The binder, an antibody Fv, covers a patch of strands and loops on a bacterial SH3 domain-containing protein, where exposed aliphatic side chains lie among charged and polar ones.

Target sequence: MQNNSQNRTPRPDVKEAPVKQPVSEKPFIGVVTDCLRLNVRKEPDPDAPVVAIVDALTQVDVDMEGSTELFCKVRTSDGIEGFCMKKYIQLRR

Starting design: VH: DVQLQESGPGLVKPSQSLSLTCSVTGYSIDGEQVWNWIRQFPGNKLEWMGYIYPGGVTDYNPSLKNRVSITRDTSKNQFFLKLNSVTAEDTARYYCTRFTMKDSYWGQGTLVTVSA VL: DIVMTQSQKFMSTSVGDRVSITCKASQNVLLLLAWYQQKPGQSPKLLIYSITKRYTGVPDRFTGSGSGTDFTLTINNMKSEDLADYFCQQLLSTPFTFGAGTKLELK

Folding the sequences together gives this model.
Amino acid sequence: MQNNSQNRTPRPDVKEAPVKQPVSEKPFIGVVTDCLRLNVRKEPDPDAPVVAIVDALTQVDVDMEGSTELFCKVRTSDGIEGFCMKKYIQLRR
Amino acid sequence: DVQLQESGPGLVKPSQSLSLTCSVTGYSIDGEQVWNWIRQFPGNKLEWMGYIYPGGVTDYNPSLKNRVSITRDTSKNQFFLKLNSVTAEDTARYYCTRFTMKDSYWGQGTLVTVSA
Amino acid sequence: DIVMTQSQKFMSTSVGDRVSITCKASQNVLLLLAWYQQKPGQSPKLLIYSITKRYTGVPDRFTGSGSGTDFTLTINNMKSEDLADYFCQQLLSTPFTFGAGTKLELK
């Protein structure tokens, strides 16, 4: 029922994409929720330029140390880095 | 809370363009949600026509892709439908909506009749 | 396009009955399946999202079930205010298609 399963390959509940691990930390995996489309922005600012768009249930890598109060720092499966509003990212480990 | 209201002419002549406005209150159309046009034909069939998404990104039903365009004016918090080259088969009630994964908001709908 | 099929256009029922309305998707829609209720003169109203989750204010006599391609909306203890058209919709991929609807009528 949910895209919230931690430690799973969530094929039935989450669109699969290649996920690239960050080289320096244990990355969290984030899943896009509560919206059908989500902007990936250049800066952690709702007015910042959009550099990519990800679909509902897409997995992204999350850099918790680079994240702010309102934005997750993410890396998409095709290697684009940016920031997504945290309210639309459900973290998994 | 979020409210959507359709407006526009209720009667359009064949071969002309149908143009509708959705006025939105209670939420910015530049938020991270999709803003749709949906129509309901006589006989109650519902057809998703397309959406506009923040940054002006659109996606359209392939059955309509050459005739439909959706645009927006974020300063007025409005988005628009244009449907070109209409025929009687385009007679329907037109709704604007906001979809998320866990809610959907619909306007009351506006009837558009295509007739000579 | 993902085709959503509601095989019954009309269903006759009585107050107090248990009613099940079915919807079949032409391919797996994951969790992105919603049910709507529509009464004459009104816009569709969301009943169920994510296959099984009741939207705010929806009575618990409405339940959603199923997975993948086969889905059911069940009304337990049917009430006269439940007479309406019911639609399923998939939200996995555009076009975000609807079923043709099921009209619930009194016997």

Binder residues are marked HC (heavy chain) or LC (light chain) and numbered sequentially along each chain; unmarked residues belong to the target. All structures, and all verdicts on whether binding rises, falls or holds, are computed rather than measured. Each candidate is made from and compared with the working design, the best so far, and its edits are dropped unless stated otherwise.

## Candidate 1

Problem: In CDR-H2, HC Y51 hydrogen-bonds to R37 and lies against it, while HC V57 touches I53. What does HC Y51Q + HC V57Y do?

Solution: The modelled interaction gets weaker. No reliable pose emerges, so the new contacts are unknown, and neither edit can be singled out.

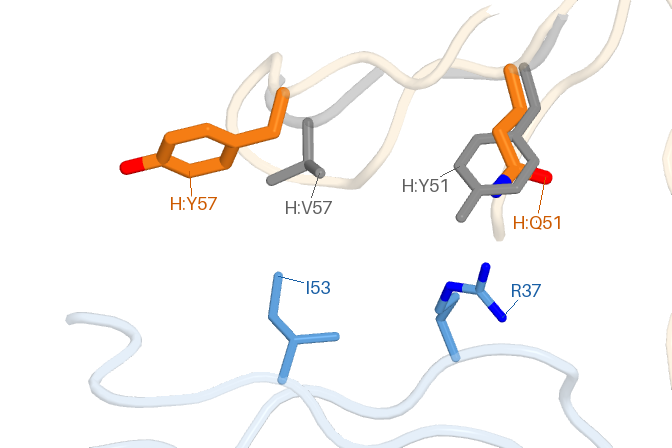
HC Y51Q + HC V57Y, overlaid on the earlier pose near R37 and I53, with old side chains gray, new ones orange and target residues blue. Here and below, any dashes link polar atoms that lie close in one sampled model; the description keeps to bonds found in a majority of the models.

## Candidate 2

Problem: LC T52, in CDR-L2, has no lasting contact with the target. Does LC T52F matter?

Solution: Predicted binding stays about level. The phenylalanine finds no steady partner either, probably because it lies outside the interface.

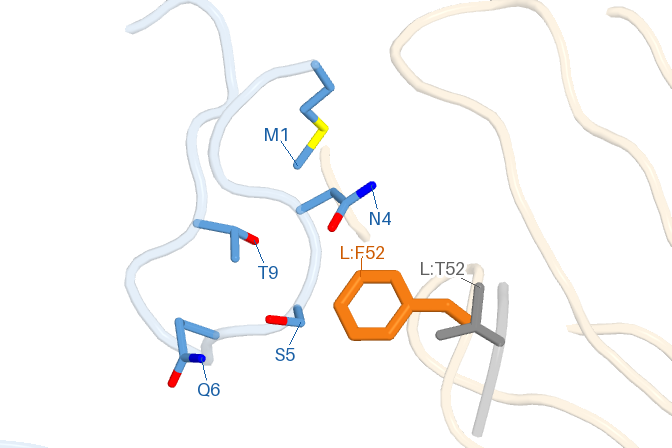
LC T52F, with M1, N4, S5, Q6 and T9.

## Candidate 3

Problem: HC Y53, in CDR-H2, hydrogen-bonds to the backbone of R37, L38 and N39 and rests against R37, N39 and I53. How does HC Y53L fare?

Solution: It is predicted to bind more tightly and becomes the working design. Leucine keeps the packing with R37 and I53 but forms no hydrogen bonds, and LC F96 loses touch with L36. A compact nonpolar side chain may fit here without the cost of burying a hydroxyl.

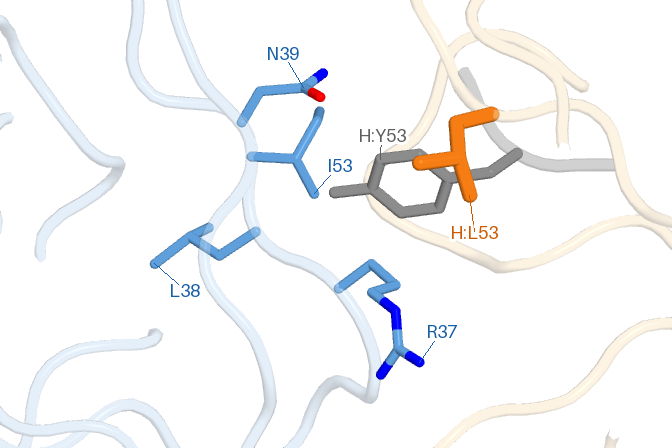
HC Y53L, with R37, L38, N39 and I53.

## Candidate 4

Problem: LC L91, in CDR-L3, sits against L36. What follows from LC L91F?

Solution: The modelled interaction hardly changes. Phenylalanine also meets L36, suggesting that either hydrophobic side chain covers it adequately.

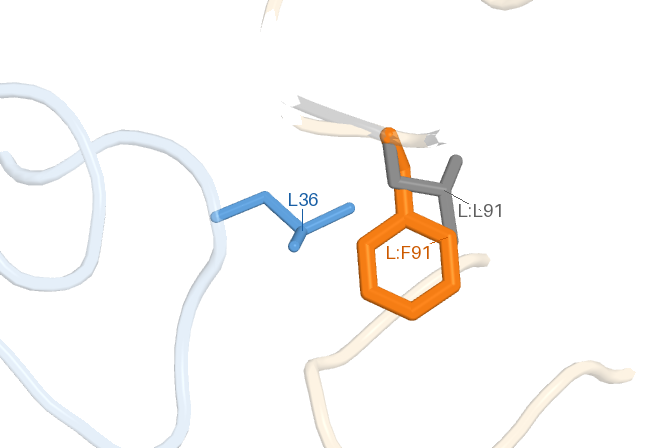
LC L91F beside L36.

## Candidate 5

Problem: HC Y51 hydrogen-bonds to the positively charged R37. What happens with HC Y51D?

Solution: The edit is expected to hurt badly, and the complex cannot be placed with confidence. Although its charge complements arginine, aspartate may be too short to replace the tyrosine's ring and hydroxyl.

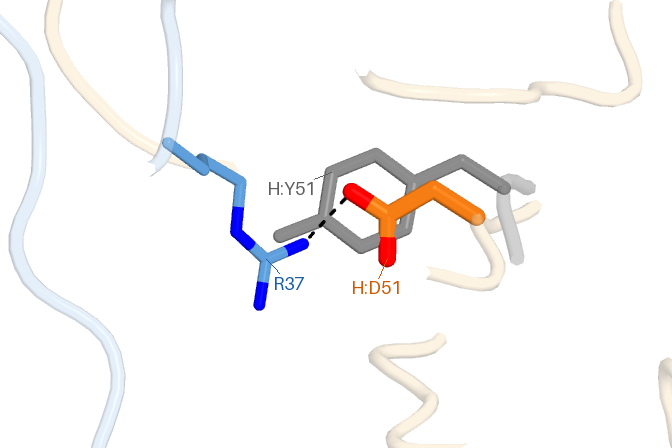
HC Y51D, with R37.

## Candidate 6

Problem: HC E32, in CDR-H1, touches L38, N39 and Y88, hydrogen-bonds to N39 and forms a salt bridge with R41. What does HC E32H change?

Solution: Computed binding is about the same. Histidine retains contact with N39 and Y88 without the hydrogen bonds or salt bridge, so those polar links may bring little net benefit.

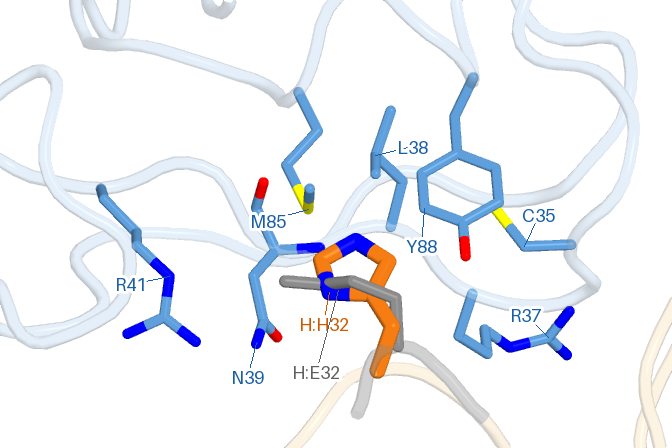
HC E32H, with L38, N39, R41 and Y88.

## Candidate 7

Problem: HC V57 leans on I53. How does the slightly larger side chain of HC V57I compare?

Solution: It makes no clear difference to predicted binding. Isoleucine touches the same residue, and its extra carbon apparently adds little.

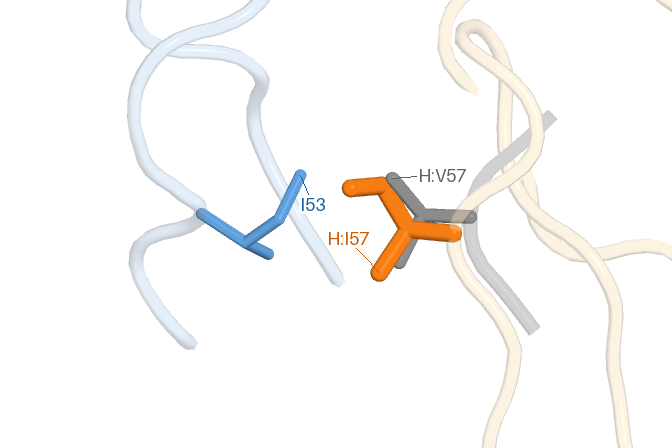
HC V57I beside I53.

## Candidate 8

Problem: LC L32, in CDR-L1, contacts the loop residue A56 and its neighbour L57. What is the effect of LC L32F?

Solution: This candidate is predicted to bind more weakly. The ring keeps both contacts and reaches L36, but LC L30 loses L57. The added bulk may disturb neighbouring packing.

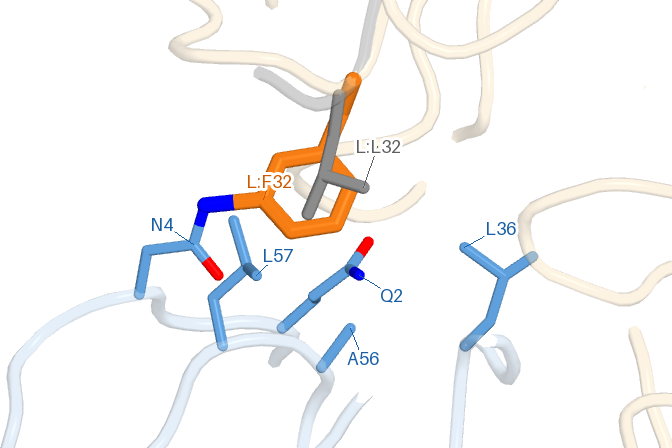
LC L32F, with L36, A56 and L57.

## Candidate 9

Problem: LC L92, in CDR-L3, hydrogen-bonds to R37 through its backbone. What comes of LC L92I?

Solution: Modelled binding holds roughly steady. The bond survives, as is reasonable for one that needs no binder side chain. Elsewhere, the HC P54 backbone gains a hydrogen bond to N39, and LC L32 loses A56.

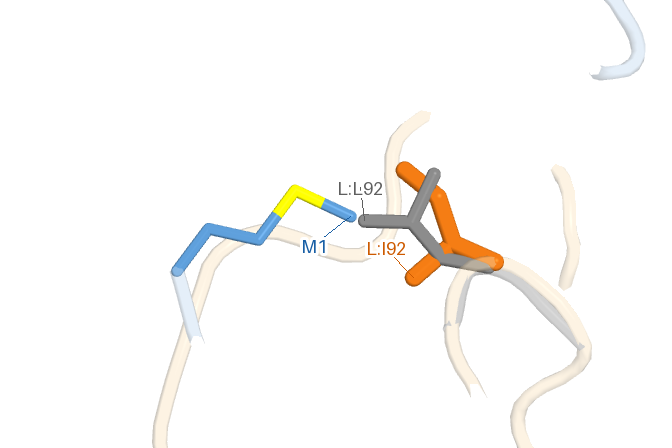
LC L92I, with M1, the old binder overlaid on the new pose.

## Candidate 10

Problem: HC D30, in CDR-H1, has no steady target partner, while LC L32 touches A56 and L57. How does HC D30G + LC L32V fare?

Solution: The modelled interaction gets weaker. The pose shifts, with glycine only grazing R41 and valine brushing L36 and L57. Shorter reach or a looser loop could be responsible, but the edits are not tested separately.

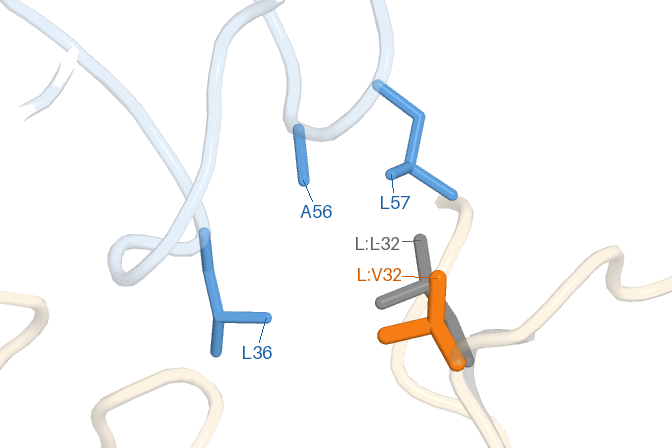
LC L32V, with L36, A56 and L57.

## Candidate 11

Problem: HC E32 engages L38, N39, R41 and Y88, and HC V57 meets I53. What does HC E32T + HC V57A do?

Solution: Predicted binding is far weaker. There is no trustworthy pose to explain why, though shortening both side chains may remove packing at two places at once.

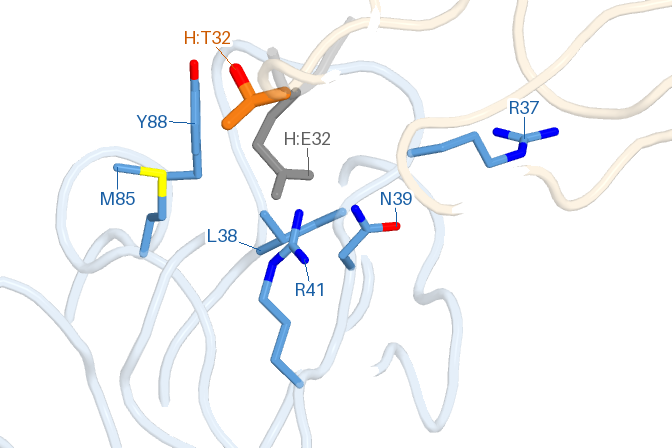
HC E32T, overlaid on the earlier pose near L38, N39, R41 and Y88.

## Candidate 12

Problem: HC F99, in CDR-H3, lies against L36, and LC L32 against A56 and L57. What results from HC F99Y + LC L32I?

Solution: The pair is expected to hurt. Tyrosine still meets L36, while isoleucine keeps only L57. Every candidate replacing LC L32 has fared worse, hinting that leucine's shape matters, although the added hydroxyl could also contribute.

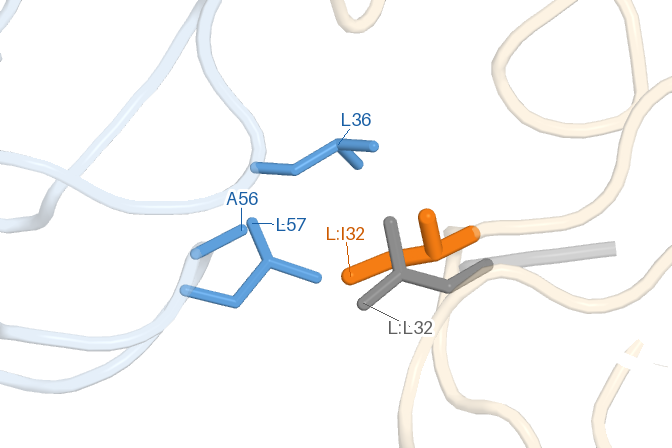
LC L32I, with L36, A56 and L57.

## Candidate 13

Problem: HC M101, in CDR-H3, spans T33, D34, C35 and A56, while LC S93, in CDR-L3, skims R37. What about HC M101L + LC S93W?

Solution: Weaker binding is predicted. Leucine holds T33 through C35 but misses A56, and tryptophan finds no stable contact. Methionine's flexible reach may suit this surface better, though either edit could be the cause.

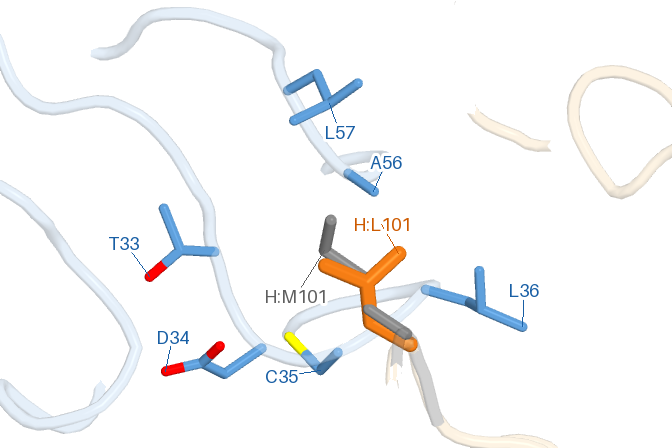
HC M101L, with T33, D34, C35 and A56.

## Candidate 14

Problem: HC P54, in CDR-H2, only brushes N39 and R41. What does HC P54D bring?

Solution: The edit is expected to help, and it joins the working design. Aspartate hydrogen-bonds to N39 through both backbone and side chain, while HC E32 loses its hold on N39. Unlike proline, aspartate offers a backbone NH and a carboxylate, which plausibly suit this polar spot.

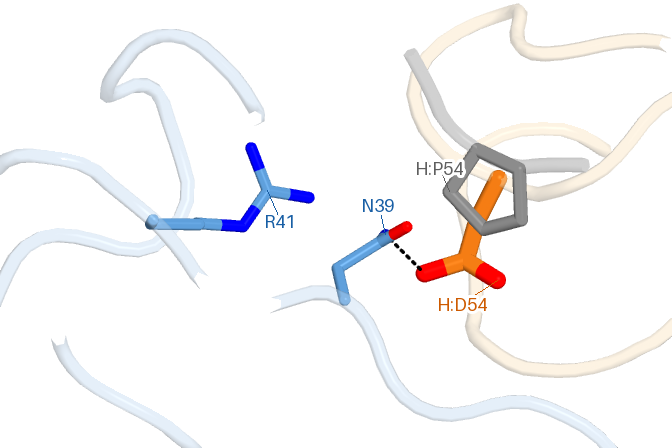
HC P54D, with N39 and R41.

## Candidate 15

Problem: HC V57 rests on I53, and HC F99 now has only glancing contact with L36. How does HC V57N + HC F99M compare?

Solution: The modelled interaction gets much stronger, and both edits are kept. Their own contacts do not explain it: asparagine still meets I53, and methionine grazes L36.

Elsewhere, HC D30 leaves the like-charged D47 and forms a salt bridge with K87, and HC E32 gains C35 and L38. Hydrogen bonds from HC Q33 to Y88 and from the HC D54 backbone to N39 disappear. The benefit may come from this rearrangement, and neither edit can claim it alone.

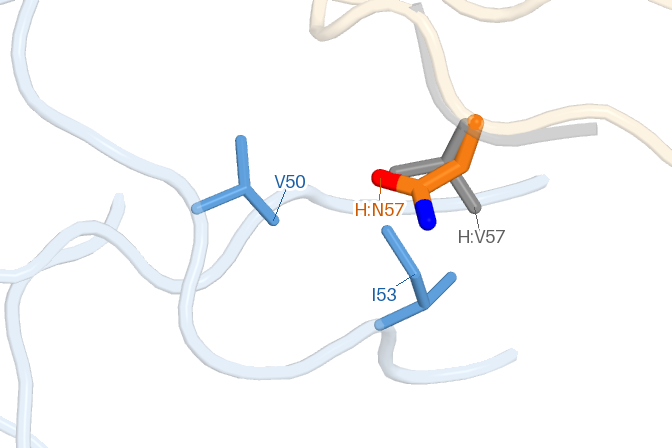
HC V57N, with V50 and I53.

## Candidate 16

Problem: HC Q33, in CDR-H1, now lacks a steady target contact. What happens with HC Q33Y?

Solution: The candidate is predicted to bind more weakly. Tyrosine scarcely reaches Y88. HC D54 gains bonds to N39 and R41, but HC D30 loses K87 and HC E32 loses C35 and L38. The CDR-H1 losses may outweigh the gains.

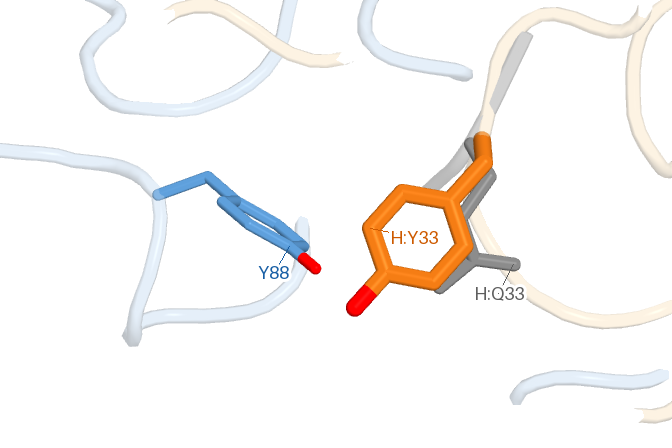
HC Q33Y beside Y88.

## Candidate 17

Problem: HC G31, in CDR-H1, lightly touches Y88. What does HC G31P do?

Solution: Predicted binding is essentially unchanged. Proline settles against M85, a contact that seems to add little.

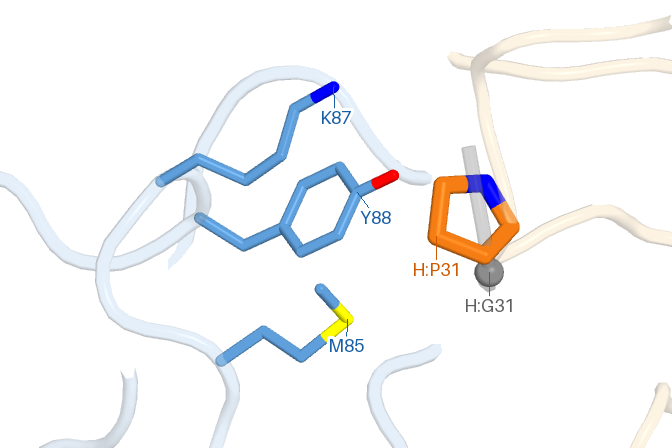
HC G31P, with M85, K87 and Y88.

## What the target wants

The best design is candidate 15, which carries HC Y53L + HC P54D + HC V57N + HC F99M. It is predicted to bind far more tightly than the start, with a confidently modelled interface.

Final design: VH: DVQLQESGPGLVKPSQSLSLTCSVTGYSIDGEQVWNWIRQFPGNKLEWMGYILDGGNTDYNPSLKNRVSITRDTSKNQFFLKLNSVTAEDTARYYCTRMTMKDSYWGQGTLVTVSA VL: DIVMTQSQKFMSTSVGDRVSITCKASQNVLLLLAWYQQKPGQSPKLLIYSITKRYTGVPDRFTGSGSGTDFTLTINNMKSEDLADYFCQQLLSTPFTFGAGTKLELK

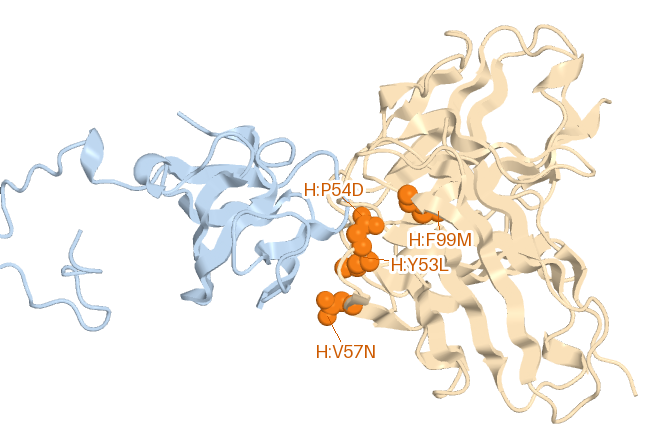
The final complex, with the target pale blue, the binder pale orange and side chains that differ from the start as orange spheres.

The predictions favor nonpolar cover for the target's aliphatic residues: HC V34 and LC L91 on L36, LC L30 and LC L32 on L57, and HC L53 on I53. Flexible HC M101 lies along T33 to C35, while positive HC K102 pairs with D34. R37 is held by the ring and hydroxyl of HC Y51, the LC L92 backbone and surrounding hydrophobic side chains.

On the polar side, the models place acidic HC D30 by K87 and HC E32 against N39 and Y88, where histidine also serves. They prefer aspartate to proline at HC 54, although its contacts vary between models, and they favor HC N57 and HC M99 as a pair.

The predictions argue against aspartate at HC 51 and aromatic bulk at LC 32 or HC 33. Less certainly, since the evidence comes from paired edits, they discourage beta-branched residues at LC 32, leucine at HC 101, and shortening HC 32 and HC 57 together.